Mutating a minibinder against the glucose-specific EIIA component

The target is the PTS system glucose-specific EIIA component of Buchnera aphidicola: MGVLSDFFNRKKSNFSKKIEIFAPVSGEIINIEDVPDIVFSKKIVGDGVAIKPSGNKIISPINGTIGKILDSKHAFSMLSEDGVELFVHFGIDTIKLKGEGFEKIAQDDQEVKIGDTIIIFDLNVLEKKARSILTPVVISNMEKFKRIEKSSGSIIAGETIIMSLYN

The starting design is an 80-residue helical minibinder: RDEREELLESLLFDFVDDEDEEEFESFFDTVLTFFELFSGNKRRLRQFLRRFRAAAREASGKKYNVDELLRRLLKRLYRV

Here is the predicted structure of the unmutated complex.
Amino acid sequence: MGVLSDFFNRKKSNFSKKIEIFAPVSGEIINIEDVPDIVFSKKIVGDGVAIKPSGNKIISPINGTIGKILDSKHAFSMLSEDGVELFVHFGIDTIKLKGEGFEKIAQDDQEVKIGDTIIIFDLNVLEKKARSILTPVVISNMEKFKRIEKSSGSIIAGETIIMSLYN
Amino acid sequence: RDEREELLESLLFDFVDDEDEEEFESFFDTVLTFFELFSGNKRRLRQFLRRFRAAAREASGKKYNVDELLRRLLKRLYRV
């Protein structure tokens, strides 16, 4: 492999790349527009997908750093190594649960890799008490990227790519 | 007062109306979550307000007074 080819490969990997966001929970992808909350469905807080969860763990969808996990544990923010700002909100109207059904595993400002557990939740509690179990996963800094590609169908936590961003 | 309050105050209308309390409360909880998660991020708050105004303008014929919801949201956030 020549010196020029090595330089080209390093530049390509550093500047013009596809950024992949993995599933933070197993389930099924739902269009963000179908979430029963206008803040999400009108993309007021950004573009993304929702997930109808079938698992009970929220794992990190990226390599990066946790920003904040709310005291009520129903949402968190994070920043990927690639500069993607994520906002994950567990169910709809779940702030009213006041933390019931959620267990915080990771900490604010913690560095994480794809697959690291952030939150454990009780899906039965969400199904009984939340307005919806649909879980938005939103990119709050979409203006930084030219294009988003969204997956559909069934997803497996830590294995399925749910969104791809292009610079 | 912090940059969040200053930004929200620059967008406030002088007028107050309490008519849509139930709809406002549900909407408000989601916005509180966003503002708490991105506290101190003036750029994200400005983007939220821009997008909210755009959505409000688009939905005004279909939605309960969205400009009023924004005004009440900003007033409530200012007091928090």
């Amino acid at each position: 492999m020549g010196v020029l080819s090595d330089f080209f490969n390093r530049k390509k990997s550093n500047f013009s790349k596809k950024i992949e966001i993995f599933a933070p929970v197993s389930g099924e992808i739902i269009n963000i527009e179908d979430v029963p909350d206008i803040v999400f469905s009108k993309k007021i807080v950004g573009d993304g997908v929702a997930i109808k969860p079938s698992g009970n763990k929220i794992i990190s969808p990226i390599n990066g750093t946790i920003g904040k996990i709310l005291d009520s544990k129903h949402a968190f923010s994070m920043l990927s190594e690639d500069g993607v700002e994520l906002f994950v909100h567990f169910g709809i109207d779940t702030i009213k649960l006041k933390g019931e059904g959620f267990e915080k595993i990771a900490q604010d400002d913690q560095e994480v890799k794809i697959g690291d557990t952030i939150i454990i939740f009780d899906l039965n509690v969400l199904e009984k008490k939340a307005r919806s179990i649909l879980t938005p996963v939103v990119i709050s800094n979409m203006e930084k990227f030219k294009r988003i590609e969204k997956s559909s169908g069934s997803i497996i936590a830590g294995e399925t790519i749910i969104m791809s961003l292009y610079n | 007062r912090d940059e969040r309050e200053e930004l929200l105050e620059s967008l406030l209308f002088d007028f107050v109306d309490d008519e849509d309390e139930e709809e406002f409360e549900s909407f408000f909880d989601t916005v509180l979550t966003f503002f708490e998660l991105f506290s101190g991020n003036k750029r994200r708050l400005r983007q939220f307000l821009r997008r909210f105004r755009a959505a409000a303008r688009e939905a005004s014929g279909k939605k309960y007074n969205v400009d009023e919801l924004l005004r009440r949201l900003l007033k409530r956030l200012y007091r928090v």

The site is a largely hydrophobic patch that includes target Ile38, Val39, Phe40, Ile44, Val45, Leu70 and Phe87, with acidic residues such as Asp37, Glu85, Asp93 and Glu143 alongside. The starting binder meets it with helices 2 and 3. All structures and binding outcomes here are computed, not measured in a laboratory. Each mutant is made from the best design so far, the incumbent, and compared with it.

1. Q: Binder Arg51, in helix 3, rests against target Ile44. Which better describes the R51L mutant: a stronger predicted binder than the incumbent, or a weaker one? A: A weaker one. Leucine still reaches Ile44, but binder Phe38 loses target Ser77. Arginine may supply something beyond hydrophobic contact.

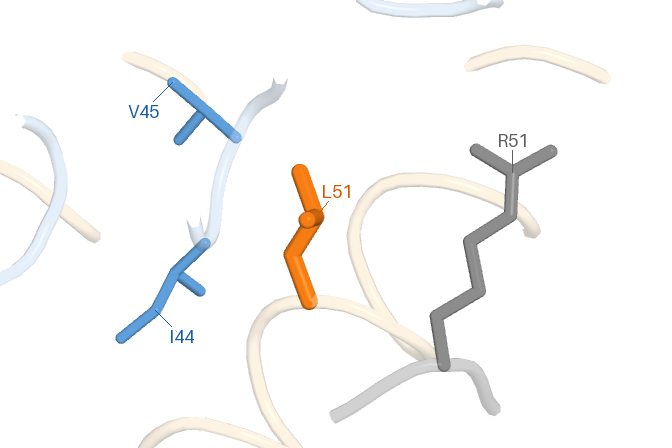
R51L with the old binder overlaid on the new pose, showing the old side chain in gray, the new in orange, and target Ile44 and Val45 in blue. In every panel, a dashed line is a polar contact in that particular model; the description keeps to bonds found in a majority of the models.

2. Q: Binder Thr30, in helix 2, hydrogen-bonds to target Asp37 and also touches Val39 and Phe40. Does T30E raise predicted binding? A: It doesn't; it lowers it. Glutamate hydrogen-bonds to target His89 and the Asp93 backbone, but gives up the Asp37 bond and brings negative charge close to both aspartates. That loss and the repulsion probably outweigh the gains.

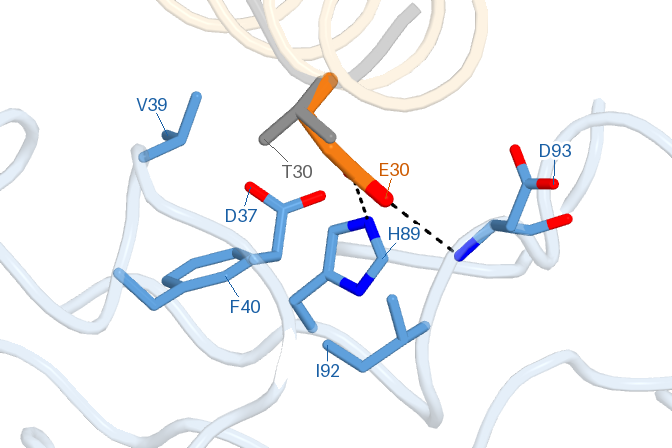
T30E among target Asp37, Val39, Phe40, His89 and Asp93.

3. Q: Binder Phe34, in helix 2, lies against target Val45 and Phe87. Does predicted binding rise after F34Q? A: No, it falls sharply. The mutant cannot be placed reliably on the target, so its contacts are unknown. A polar amide is presumably a poor replacement for a ring on this hydrophobic surface.

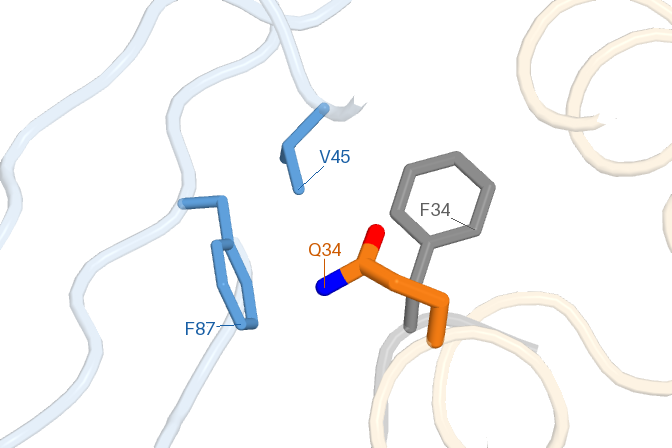
F34Q beside target Val45 and Phe87.

4. Q: Assume T30V is introduced, replacing the binder threonine that hydrogen-bonds to target Asp37. Is binding predicted to drop? A: Yes, it is. Valine keeps target Val39 and Phe40 but loses Asp37, and binder Asp29 loses its salt bridge to target Lys96. Valine has nearly threonine's shape, so the hydroxyl's bond, absent with glutamate too, is probably what matters.

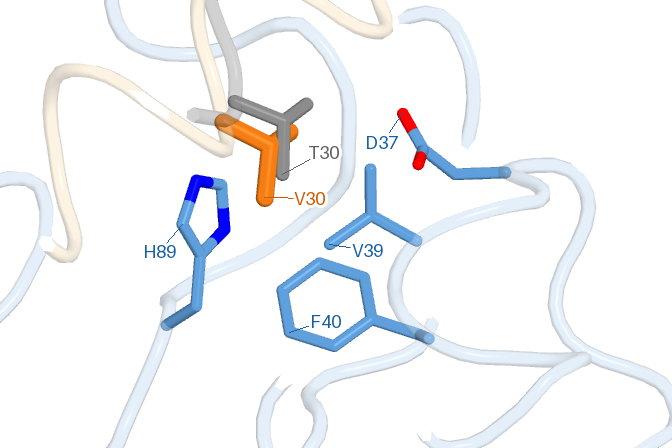
T30V with target Asp37, Val39, Phe40 and His89.

5. Q: R51F puts a ring where the binder's arginine meets target Ile44. Does it improve or worsen modelled binding? A: It worsens it. Phenylalanine keeps Ile44 and binder Phe34 gains target Phe40, but binder Thr33, Leu37 and Phe38 lose target Phe87, Ala75 and Ser77, respectively. Taken with R51L, this suggests that arginine's long, polar-tipped side chain helps seat the binder.

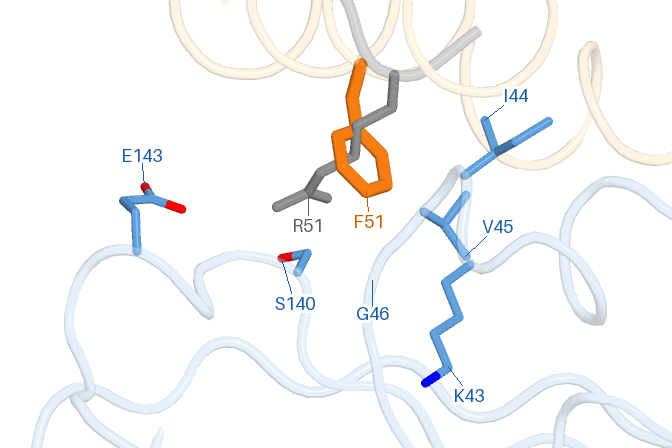
R51F near target Lys43, Ile44, Val45 and Glu143.

6. Q: In binder helix 2, Thr33 hydrogen-bonds to target His74 and touches Leu70, Phe87 and His89, while binder Phe38 meets target Ser77 and Phe87. What is your best estimate: do T33H and F38H together strengthen, weaken or preserve binding? A: They weaken it greatly, by this prediction. No dependable pose emerges. Histidine may be too bulky at 33 or too polar at 38, but the effects cannot be separated.

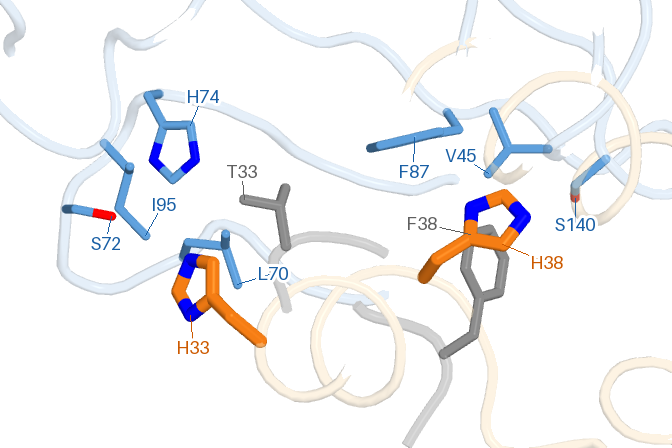
T33H and F38H overlaid on the earlier design's pose, near target Leu70, His74 and Phe87.

7. Q: Binder Phe27, in helix 2, covers target Ile38 and Val39, and binder Phe38 contacts target Ser77 and Phe87. Is the mutant with F27Y and F38P a stronger or weaker predicted binder? A: A much weaker one, with no trustworthy placement. Proline lacks the backbone NH that a helix uses and may distort helix 2, though the tyrosine could also contribute.

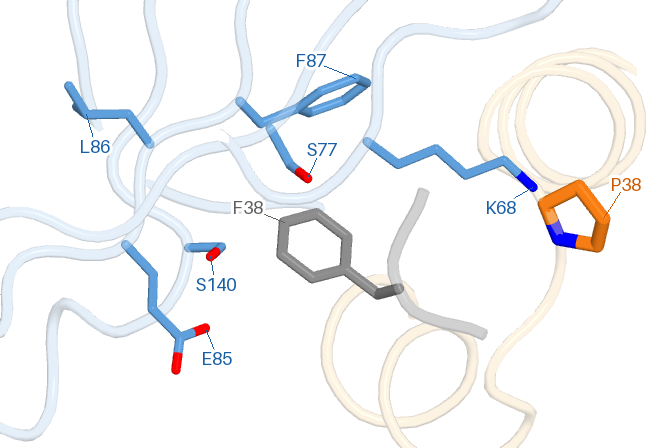
F38P overlaid on the earlier design's pose, near target Ser77, Glu85 and Phe87.

8. Q: Binder Leu37, in helix 2, nestles among target Lys68, Leu70, Ala75, Phe76 and Phe87, while binder Phe34 meets target Val45 and Phe87. Do F34W and L37D together raise predicted binding? A: They don't; they lower it severely, leaving the pose uncertain. Burying aspartate's charge is probably costly, and tryptophan may crowd its neighbours, but neither is tested alone.

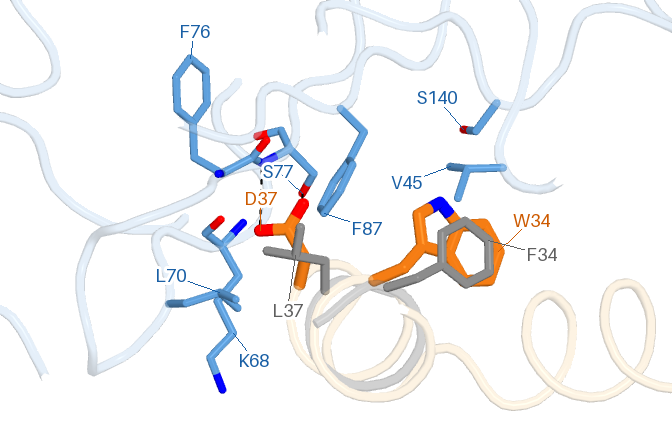
L37D and F34W with target Val45, Lys68, Leu70, Phe76 and Phe87.

9. Q: Binder Phe27 contacts target Ile38 and Val39, and binder Gln47, in helix 3, hydrogen-bonds to target Glu143. Does computed binding rise after F27I with Q47N? A: Yes, it rises, and this mutant becomes the incumbent. Both smaller side chains keep the same partners, so the contacts explain neither the gain nor which mutation supplies it.

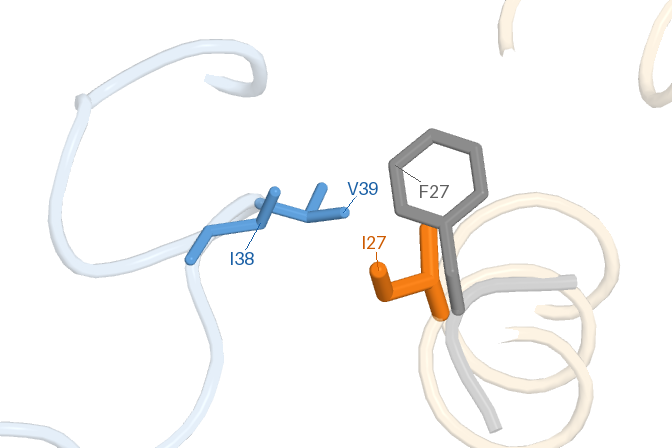
F27I beside target Ile38 and Val39.

10. Q: Binder Ser26, in helix 2, hydrogen-bonds to target Asp93 and Arg131. Binder Arg44, in helix 3, forms salt bridges with target Glu85 and Glu143 and touches Ser140 and Asn141. If S26T and R44L are introduced, is binding predicted to drop? A: No, it is predicted to rise, and both are carried forward. Threonine keeps the Asp93 bond, loses the Arg131 bond and leans on target Asp37. Leucine only grazes the target, but binder Arg43 gains a salt bridge to target Glu85, and binder Phe34 reaches target Phe40. These gains may offset the lost bridges and some lost packing at binder Thr33 and Leu37, though neither mutation can be credited alone.

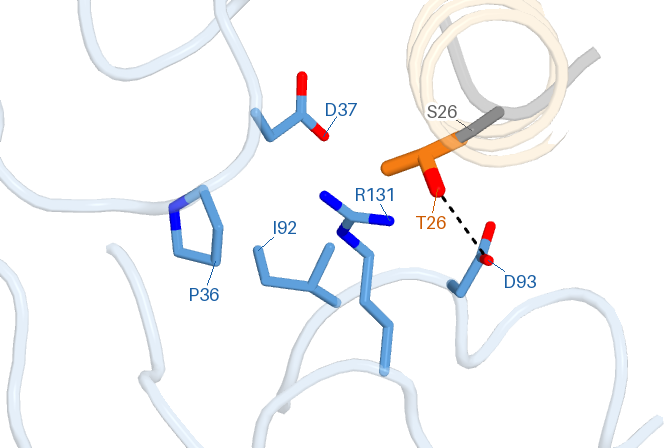
S26T among target Pro36, Asp37, Ile92, Asp93 and Arg131.

11. Q: Binder Ala56, in helix 3, and Arg76, in helix 4, make no lasting target contact. Do A56Q and R76E improve or worsen predicted binding? A: Neither; they look neutral, and the incumbent stays. The new side chains do not engage the target either, which probably explains why.

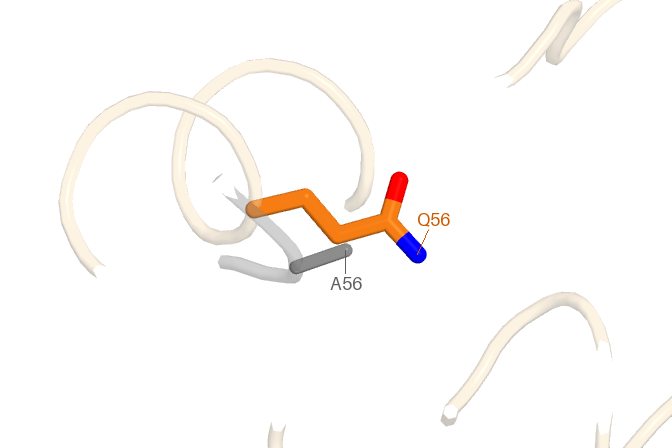
A56Q, with no target residue close enough to draw.

12. Q: Binder Glu22, in helix 2, just brushes target Arg131. Would you estimate that E22Q strengthens, weakens or preserves binding? A: It roughly preserves it, by this prediction, and is not kept. Glutamine brushes Arg131 just as lightly, suggesting that the charge here contributes little.

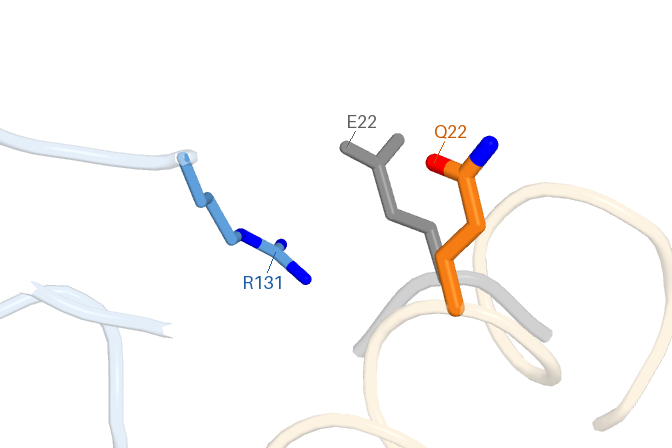
E22Q near target Arg131.

13. Q: In the incumbent, binder Leu37 sits against target Leu70, Phe76 and Phe87. Is the L37Q mutant a stronger or weaker predicted binder? A: A far weaker one. Glutamine keeps those neighbours and adds hydrogen bonds to target Ser77 and the Lys68 backbone. However, binder Phe34 and Phe48 lose target Phe40 and Val39, respectively, and binder Arg51 loses a hydrogen bond to the target Val45 backbone. The pocket seems to favor a nonpolar occupant, consistent with the mutant containing L37D.

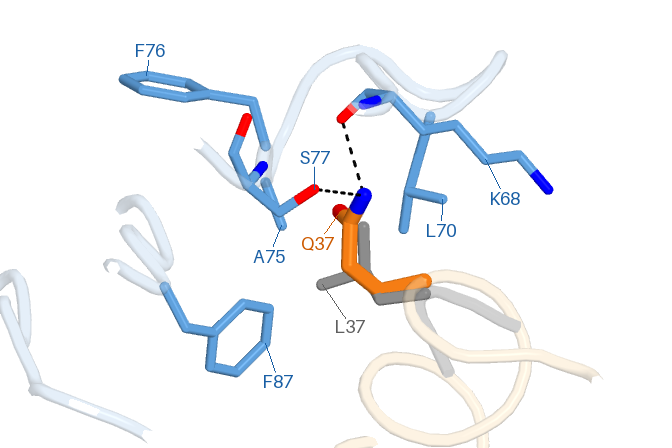
L37Q among target Lys68, Leu70, Phe76, Ser77 and Phe87.

14. Q: Binder Glu23, in helix 2, skims target Ile38 and Arg131, and binder Phe52, in helix 3, presses on target Ile44. Do E23D and F52N raise modelled binding? A: They don't; they lower it steeply. Aspartate forms a salt bridge with Arg131 and asparagine still touches Ile44. Binder Thr33 and Leu37 regain some packing, but binder Phe34, Phe48 and Arg51 suffer the same losses as with L37Q. Removing the ring from Ile44 is a plausible cause, though it is not isolated.

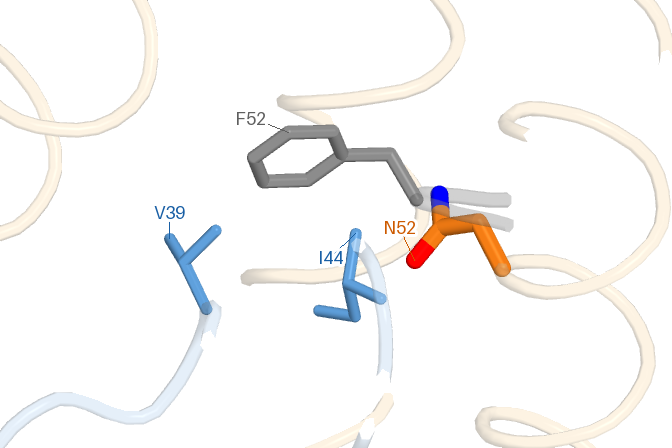
F52N beside target Val39 and Ile44.

15. Q: Binder Asp67, in helix 4, has no persistent contact with the target. Does predicted binding rise after D67L? A: Yes, it rises, and the mutation is kept. Leucine settles against target Ile38, and binder Glu58 gains a salt bridge to target Lys42. A nonpolar side chain probably lets helix 4 extend the hydrophobic interface.

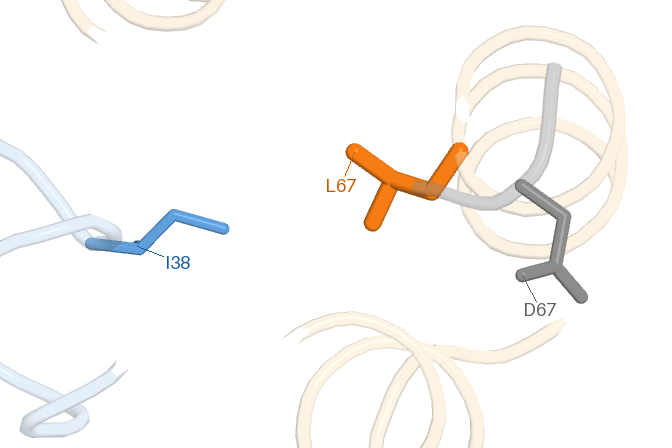
D67L beside target Ile38.

The best design carries S26T, F27I, R44L, Q47N and D67L. It is predicted to bind far better than the start, and its interface is modelled with confidence.

Its sequence is: RDEREELLESLLFDFVDDEDEEEFETIFDTVLTFFELFSGNKRLLRNFLRRFRAAAREASGKKYNVLELLRRLLKRLYRV

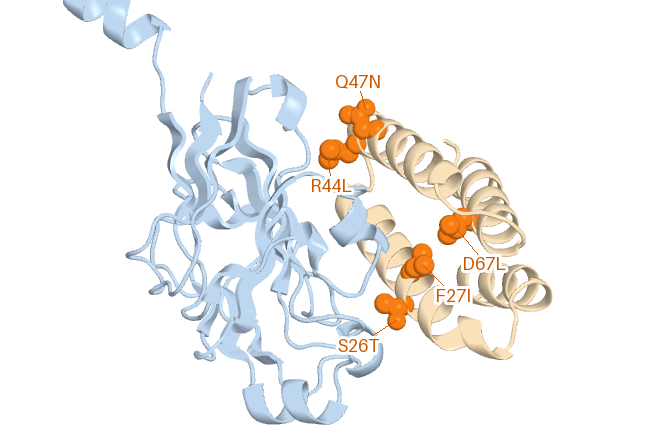
The final complex, with the target pale blue, the binder pale orange, and side chains that differ from the start as orange spheres.

What does this target want? The predictions favor a hydrophobic core in which binder Phe34, Leu37 and Phe38 gather around target Phe87, while binder Phe48, Phe52 and Ala55 cover target Ile44. Leucine at binder position 67 extends that surface, joining binder Ile27 on target Ile38.

Around the core, they favor well-placed polar groups: binder Thr30 bonding to target Asp37, binder Thr33 to target His74, and binder Arg51 to the backbone of target Ile44 and Val45. Binder Arg43 pairs with target Glu85 and Glu143, and binder Glu58 with target Lys42. F27I with Q47N, and S26T with R44L, are supported only as pairs.

The predictions argue against polar residues at binder positions 34 and 37, hydrophobic replacements at 51, and either valine or an acid at 30. On the less certain evidence of double mutants, they also discourage histidine at 33, histidine or proline at 38, and asparagine at 52.